Side-chain swaps in a minibinder against a Chloroflexota cohesin domain-containing protein

A tryptophan, the only one in the target sequence, sits among the strands that form this site, along with two tyrosines and several acidic and aliphatic residues. The target was a cohesin domain-containing protein from Chloroflexota, possibly one domain of it. All structures, and every gain, loss or tie described here, were estimated by computation rather than measured.

Target sequence: MPILATRANNVGSLEFVLVYDPAKLELAQVERGLLSGDALIDSSSPGPGRLWAGIIDINGMDGSGPVAVVKFKVRDNVGGTMPLSLESIYAYDANTLVDILTTTTPGEFSGARLTPLSPIVTFQ

Starting binder, 85 residues: QDVLREYKDSFRSFVKPLKDLLKDDGDVDKARRLLRRASRFLSSFEDFIEKDDDDDYEDFLRRFIRLYLRARRLIAEIERAKRRR

A model of the two together, with the target as the first chain:
């Protein structure tokens, strides 16, 4: 499942916490996205149902597309839909280090279907 | 062998000044300059690591990434506090 960005302009670092239902999804892996292909990335779990990711690109990320790809395993007997939200967003310009304002659009995962709606971070 | 130690020593050379500066209601311009130097170090270290997939280097890289991001966040918090007056 990609974590999408829109309107990135010289984004030098990005952090977020992805919130999901740990009773329905098991975290497997976090990888770079197309926008972060040359970036440094790290991730960890600060608690159940939470995934922190940190991304550094000294050249800056630009445009729209996936900044990370999060892989889940769907737990057995999962029905219905579950929201996928982003919180604790921190973003900074690659050169000035000034913070970048963001907004988010939550995503959605259906346990019976493998077509998730990606969460989106929009840079202002 | 000794290459990893050299990179760890270089890391310490950036980490301690960053932590000390941020504790003192830091000079934002000094912190920005220090983070730019740390960014160049990160780029050099990343290039070195691509040639060596040792787990120790990956652990060191992960620790540096987390500290770097924490320092950037703290700079933003200081700047926001100054603007709320």
């Amino acid at each position: 499942m990609p974590i999408l960005a829109t309107r990135a302009n010289n984004v030098g670092s990005l952090e977020f916490v992805l919130v999901y239902d740990p009773a329905k999804l098991e975290l497997a892996q976090v990888e770079r996205g197309l926008l972060s292909g040359d970036a440094l990335i790290d991730s960890s779990s600060p608690g159940p149902g939470r995934l922190w990711a940190g991304i550094i690109d000294i050249n800056g990320m630009d445009g729209s597309g996936p900044v990370a790809v999060v892989k889940f395993k769907v737990r057995d007997n999962v029905g219905g839909t579950m929201p996928l939200s982003l919180e604790s967003i921190y973003a900074y310009d690659a050169n000035t280090l000034v913070d970048i304002l963001t907004t988010t659009t939550p995503g959605e995962f259906s346990g019976a279907r493998l077509t998730p709606l990606s969460p989106i971070v929009t840079f202002q | 062998q000794d290459v990893l130690r050299e990179y760890k020593d270089s890391f310490r050379s950036f980490v301690k000044p960053l932590k000390d500066l941020l504790k003192d209601d830091g000079d934002v311009d000094k912190a920005r300059r220090l983070l730019r130097r740390a960014s160049r170090f990160l780029s050099s270290f990343e290039d070195f690591i691509e040639k060596d997939d040792d787990d120790d280097y990956e652990d060191f890289l992960r620790r540096f990434i987390r500290l770097y991001l924490r320092a950037r966040r703290l700079i933003a918090e200081i700047e926001r506090a100054k603007r709320r007056r």

Each round altered the parent, meaning the best design so far. Names such as W52 refer to the target, while binder residues are given by position.

Round 1 swapped L to K at position 61 and R to V at position 72, both in helix 3. Predicted binding improved, and this became the parent. The starting design had no reliable placement, but now the valine rested against Y92. The lysine lay unfavorably near the target's R32, so the valine seemed the likelier contributor.

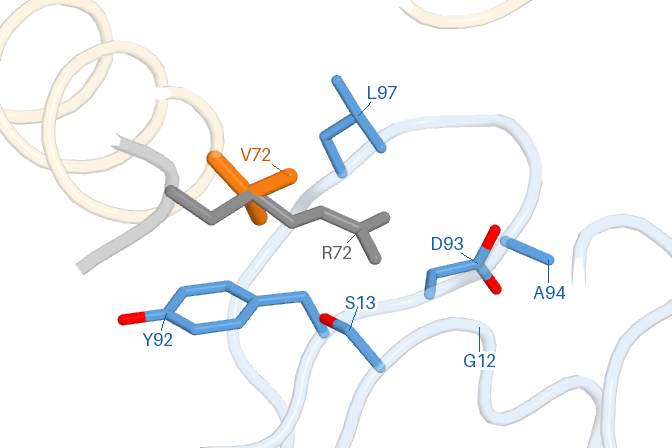
R to V at position 72 near Y92 and L97, with the old side chain gray, the new one orange and target residues blue. Throughout, dashed lines are the polar contacts of just the one model drawn; the description keeps to bonds found in a majority of the models.

Round 2 tried K to E at position 61 and L to N at position 69. Predicted binding fell sharply, and the model no longer settled on a placement. The leucine had lain across E15, W52, G54 and I56, a largely nonpolar patch that probably suited asparagine poorly.

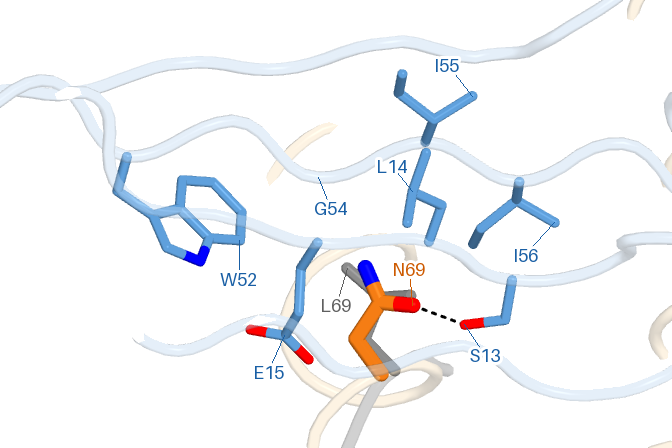
L to N at position 69, with W52, G54 and I56.

In round 3, R to V at position 32 (helix 2) and L to Y at position 69 were expected to hurt. The valine kept contact with L97 but lost a hydrogen bond to the T96 backbone. The tyrosine bonded to the backbone of L14 and I55, yet both it and position 66 lost touch with W52, perhaps because the ring fitted less well.

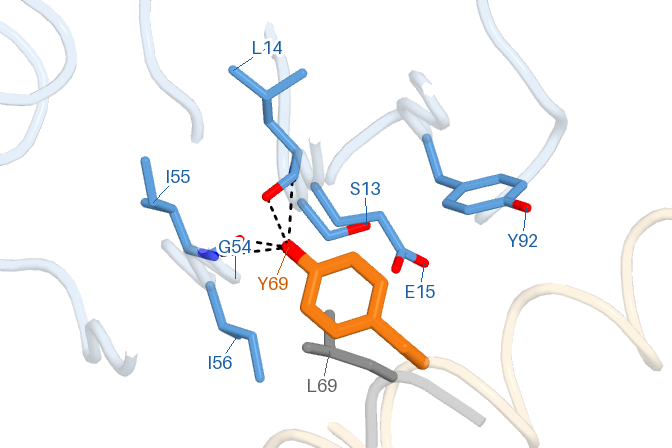
L to Y at position 69, with L14, I55 and I56.

Round 4 combined R to Y at position 36, S to D at 39, E to Q at 46 and R to L at 73. Predicted binding was greatly reduced, with no dependable pose. In the parent, these positions had respectively bonded to the N95 backbone, touched I58, and formed salt bridges with the target's R32 and E15. Removing both charge pairs may have been costly.

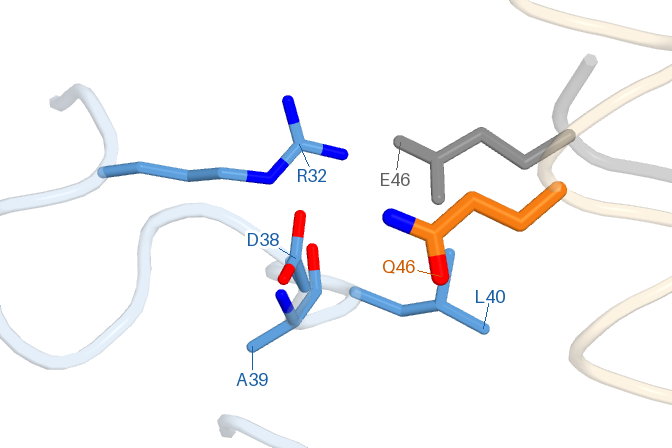
E to Q at position 46, overlaid on the parent's pose, near target R32 and L40.

Round 5 made Y to F at position 68 and R to M at position 73, and predicted binding declined. The placement again became uncertain. The tyrosine had touched I56, while the arginine had paired with E15 and lain against Y90 and Y92. Methionine could not replace that charge.

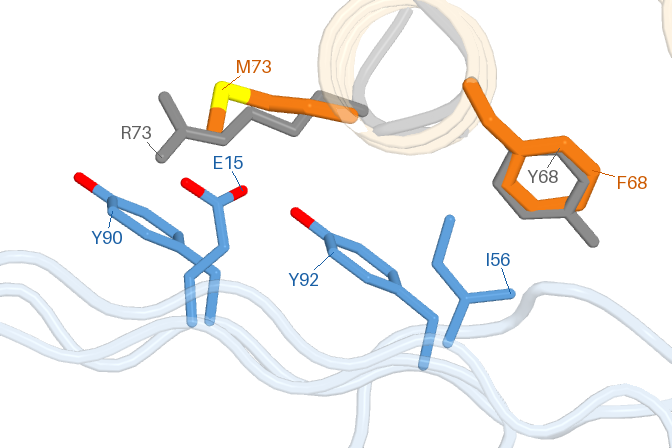
R to M at position 73 and Y to F at 68, with E15, I56, Y90 and Y92.

Round 6 swapped L to I at position 35, L to M at 42, R to N at 66 and Y to F at 68. The set was expected to hurt. Nonpolar contacts held or grew, but the short, neutral asparagine only grazed D42 and W52, where arginine had supplied a salt bridge and packing. Phenylalanine still reached I56, hinting that position 73 had caused the trouble in round 5.

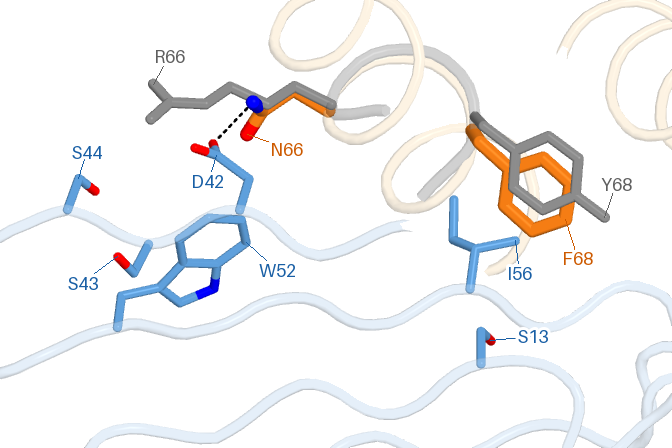
R to N at position 66 and Y to F at 68, with D42, W52 and I56.

Round 7, V to T at position 3 (helix 1) and R to K at position 80, improved predicted binding and gave a new parent. Position 3 made no lasting contact, lysine preserved the salt bridge to D99, and position 36 lost its bond to N95. The contacts did not explain the gain.

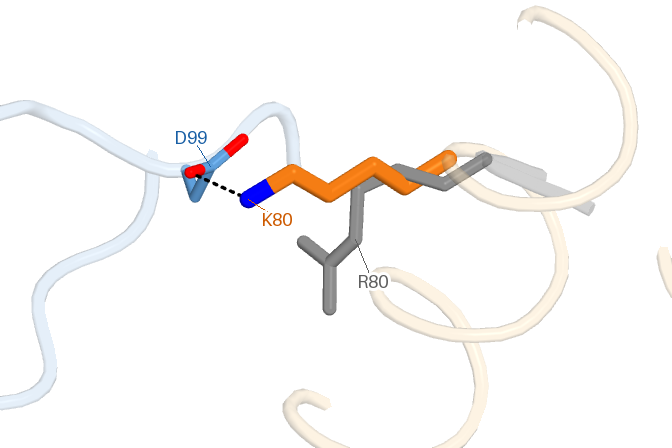
R to K at position 80, beside D99.

Round 8 brought S to A at position 10, V to S at 28, I to L at 49 and A to S at 76. These were expected to help, and all were kept. The alanine met I58, and the serine at 76 stayed on Y92 while bonding to the L97 backbone. Positions 28 and 49 made no steady contact. The binder's tyrosine at 7 also engaged D38, L40 and I56, while positions 32 and 46 lost contacts, suggesting a greater role for helix 1.

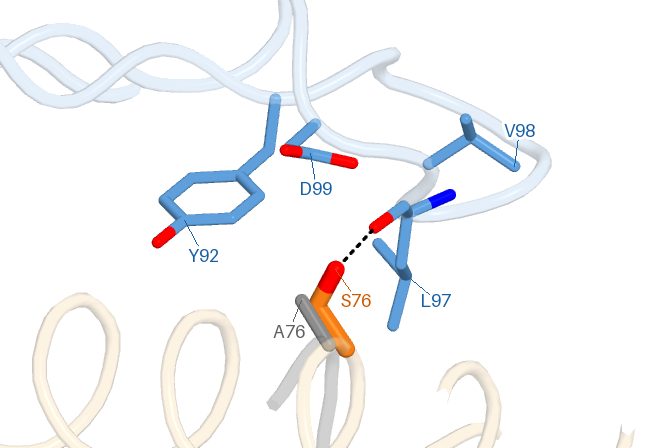
A to S at position 76, with Y92 and L97.

Round 9 tested R to K at position 62, V to I at 72, R to T at 73 and I to L at 75. Predicted binding dropped. Positions 62 and 75 kept their partners, but threonine gave up the E15 salt bridge and Y90, and hardly reached Y92. Positions 72 and 76 also lost their contacts with L97.

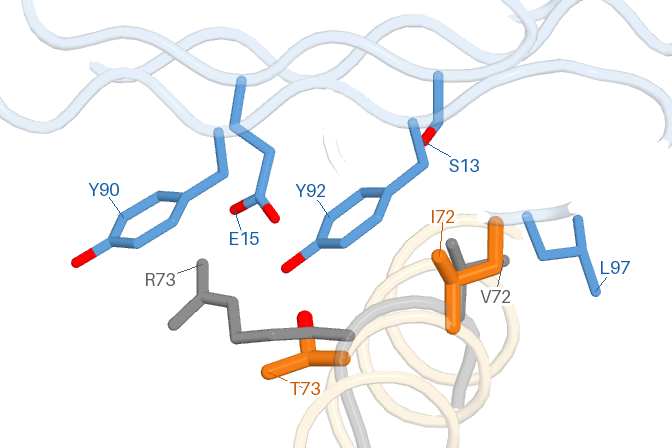
V to I at position 72 and R to T at 73, with E15, Y90, Y92 and L97.

With F to M at position 64 and S to A at position 76, round 10 left predicted binding about unchanged, and the parent stood. Methionine loosened contact with L40, while the lysine at 61 moved onto L40 and away from target R32. Alanine kept Y92 without the backbone bond, so that bond appeared dispensable, at least in this combination.

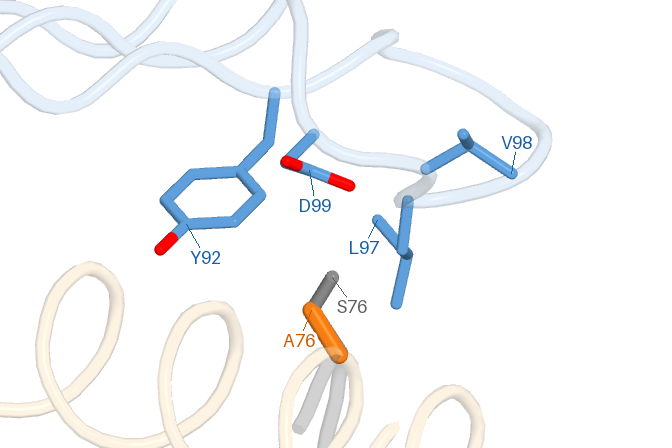
S to A at position 76, with Y92 and L97.

Round 11 placed E to K at position 6 and F to R at position 14, reducing predicted binding. Position 6 only brushed I58 either way. The arginine retained L97 and bonded to the A94 backbone, but position 76 lost its bond. A charged group may have been a poorer neighbor for L97 than the ring.

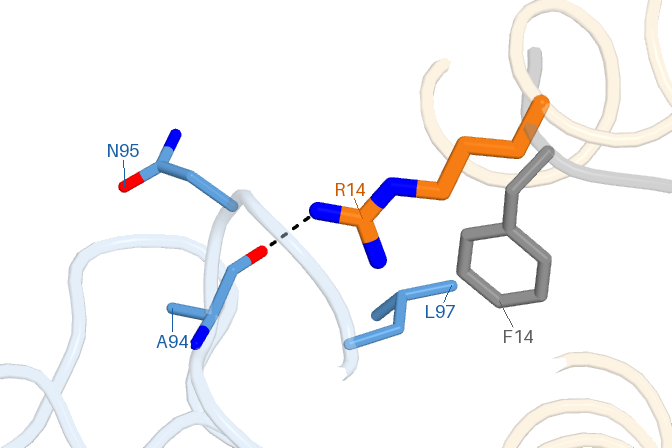
F to R at position 14, with A94 and L97.

In round 12, K to T at loop position 51 and E to R at position 79 raised predicted binding, and both were carried forward. Position 51 stayed out of contact. Unlike the glutamate, the arginine reached the T96 backbone, plausibly favored by a loop that also holds acidic D99. The like-charge encounter between position 61 and target R32 disappeared too.

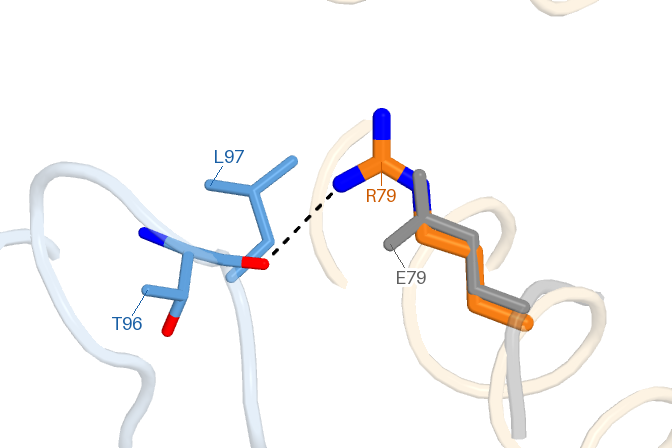
E to R at position 79, with T96 and L97.

Round 13 swapped R to K at position 66 and V to L at position 72, which was expected to hurt. Both kept their partners, but positions 75 and 76 lost their hold on L97. The larger leucine may have nudged the helix off that loop.

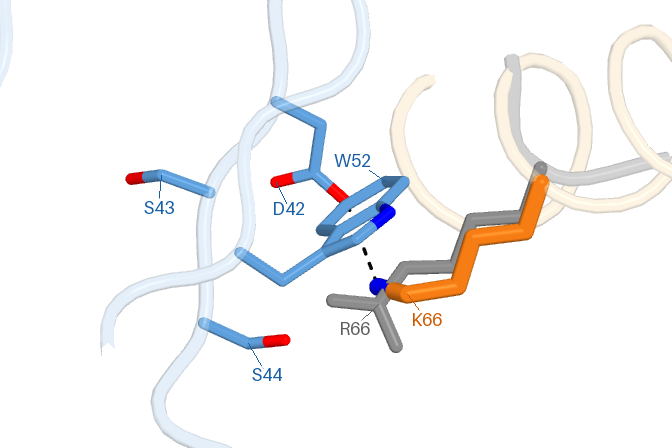
R to K at position 66, with D42 and W52.

Predicted binding was reduced in round 14 by L to V at position 69 and R to F at position 73. The shorter valine kept only E15, leaving W52, G54 and I56. Phenylalanine lay against both target tyrosines but could not form the salt bridge, and position 76 lost its backbone bond.

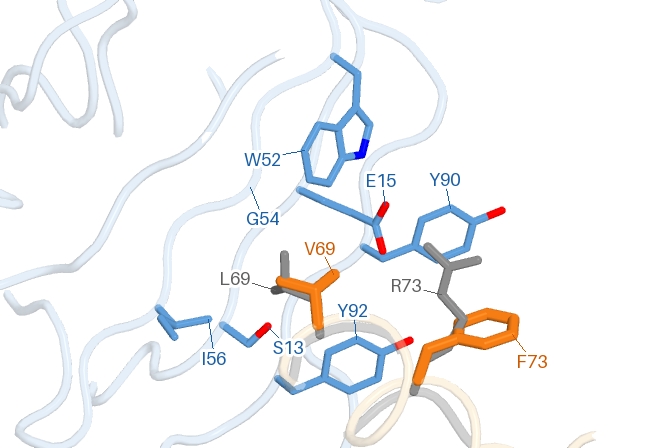
L to V at position 69 and R to F at 73, with E15, W52, Y90 and Y92.

Round 15 paired E to K at position 6 with I to L at position 65. Predicted binding fell steeply. Position 6 remained peripheral, while leucine added G54 and I56 to the isoleucine's L40, I41 and D42. Position 76 lost its bond, but the contacts did not account for so large a drop.

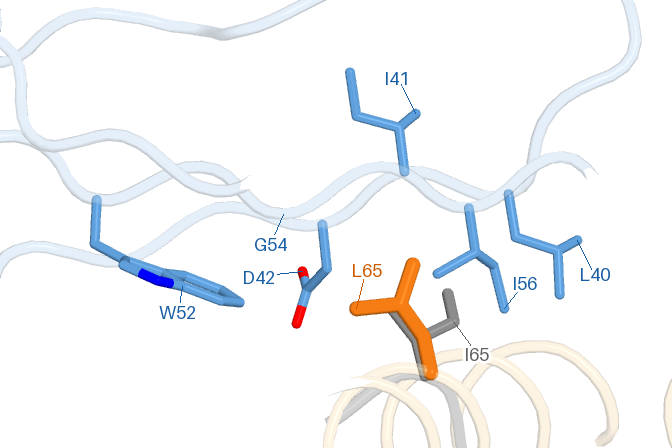
I to L at position 65, with L40, I41, D42 and I56.

Round 16, R to L at position 79 and K to R at position 80, was expected to hurt. Leucine could not hydrogen-bond to T96 and scarcely touched it, while the D99 salt bridge survived. The result fitted the changes kept at these positions in rounds 7 and 12.

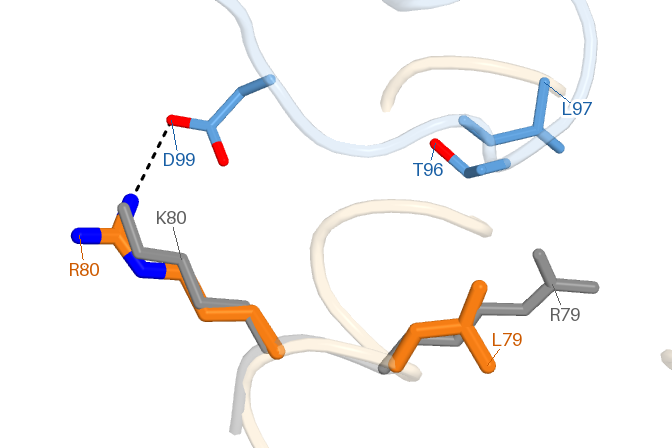
R to L at position 79 and K to R at 80, with T96 and D99.

Round 17 made R to I at position 62, I to F at 65, I to V at 75 and K to L at 80. A large loss in predicted binding followed. Positions 62, 75 and 80 all disengaged, removing salt bridges to D42 and D99, a bond to the S43 backbone and contact with L97. Phenylalanine spread onto W52, G54 and I56, possibly displacing the tyrosine at 7, which left I56 and D57.

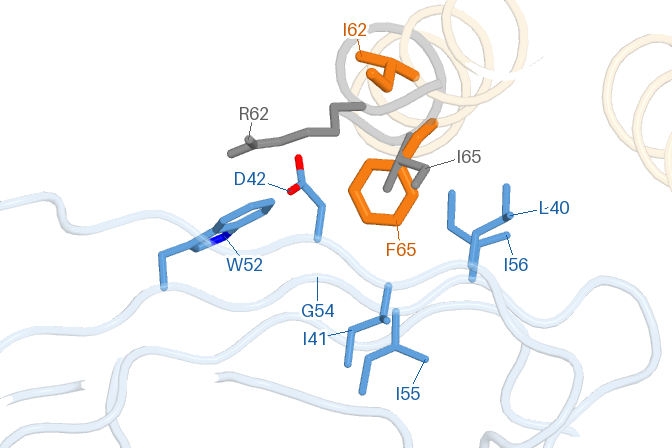
I to F at position 65 and R to I at 62, with D42, W52 and I56.

Round 18 swapped E to Q at position 6, L to M at 69, V to E at 72 and I to V at 75, and predicted binding was reduced. All four kept their partners, and the glutamate added a hydrogen bond to S13. Placing a charge against Y92 and L97 may have cost more than that bond returned.

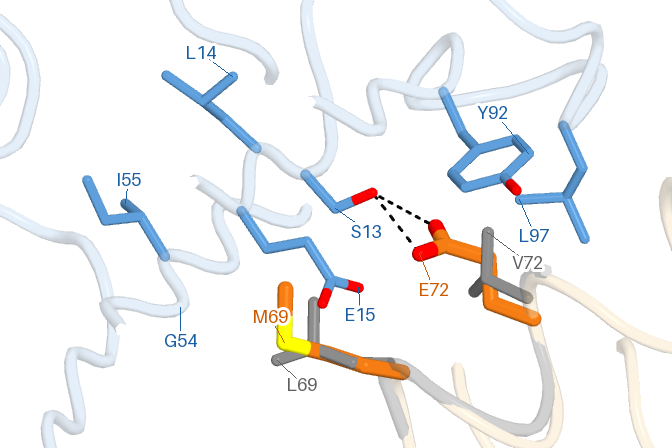
L to M at position 69 and V to E at 72, with S13, G54, Y92 and L97.

The round 12 design was best overall, with a confidently modelled interface and predicted binding far better than at the start.

Final binder: QDTLREYKDAFRSFVKPLKDLLKDDGDSDKARRLLRRASRFLSSFEDFLETDDDDDYEDFKRRFIRLYLRAVRLISEIRKAKRRR

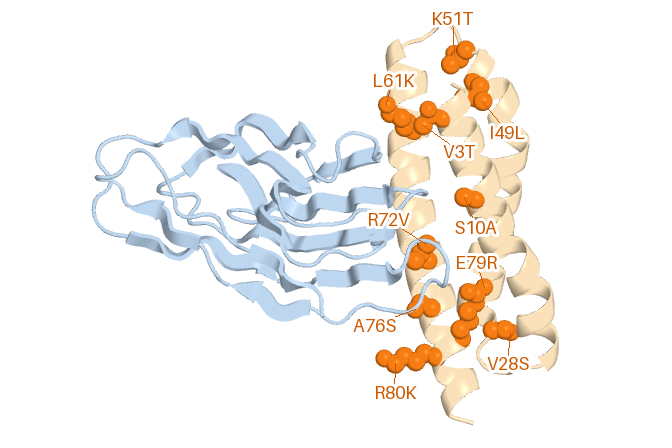
The final complex, with the target pale blue, the binder pale orange and side chains differing from the start as orange spheres.

The predictions favored an interface carried by helix 3, with a nonpolar center: isoleucine at 65 on L40 to D42, tyrosine at 68 on I56, leucine at 69 on W52, G54 and I56, valine at 72 on Y92 and L97, and isoleucine at 75 on L97. Around it they favored positive charges, with arginines at 62 and 66 for D42, arginine at 73 for E15 and lysine at 80 for D99. Arginine at 79 and a small residue at 76 suited the loop around L97. Helix 1 added leucine at 4 on L40, tyrosine at 7 along I56 to I58, alanine at 10 on I58 and phenylalanine at 14 on L97.

Because swaps came in groups, these preferences remain inferences. The predictions argued against removing the salt bridges, putting polar side chains at 69 or 72, or reshaping the residues at 65, 69 and 72, even when the replacement touched more of the target.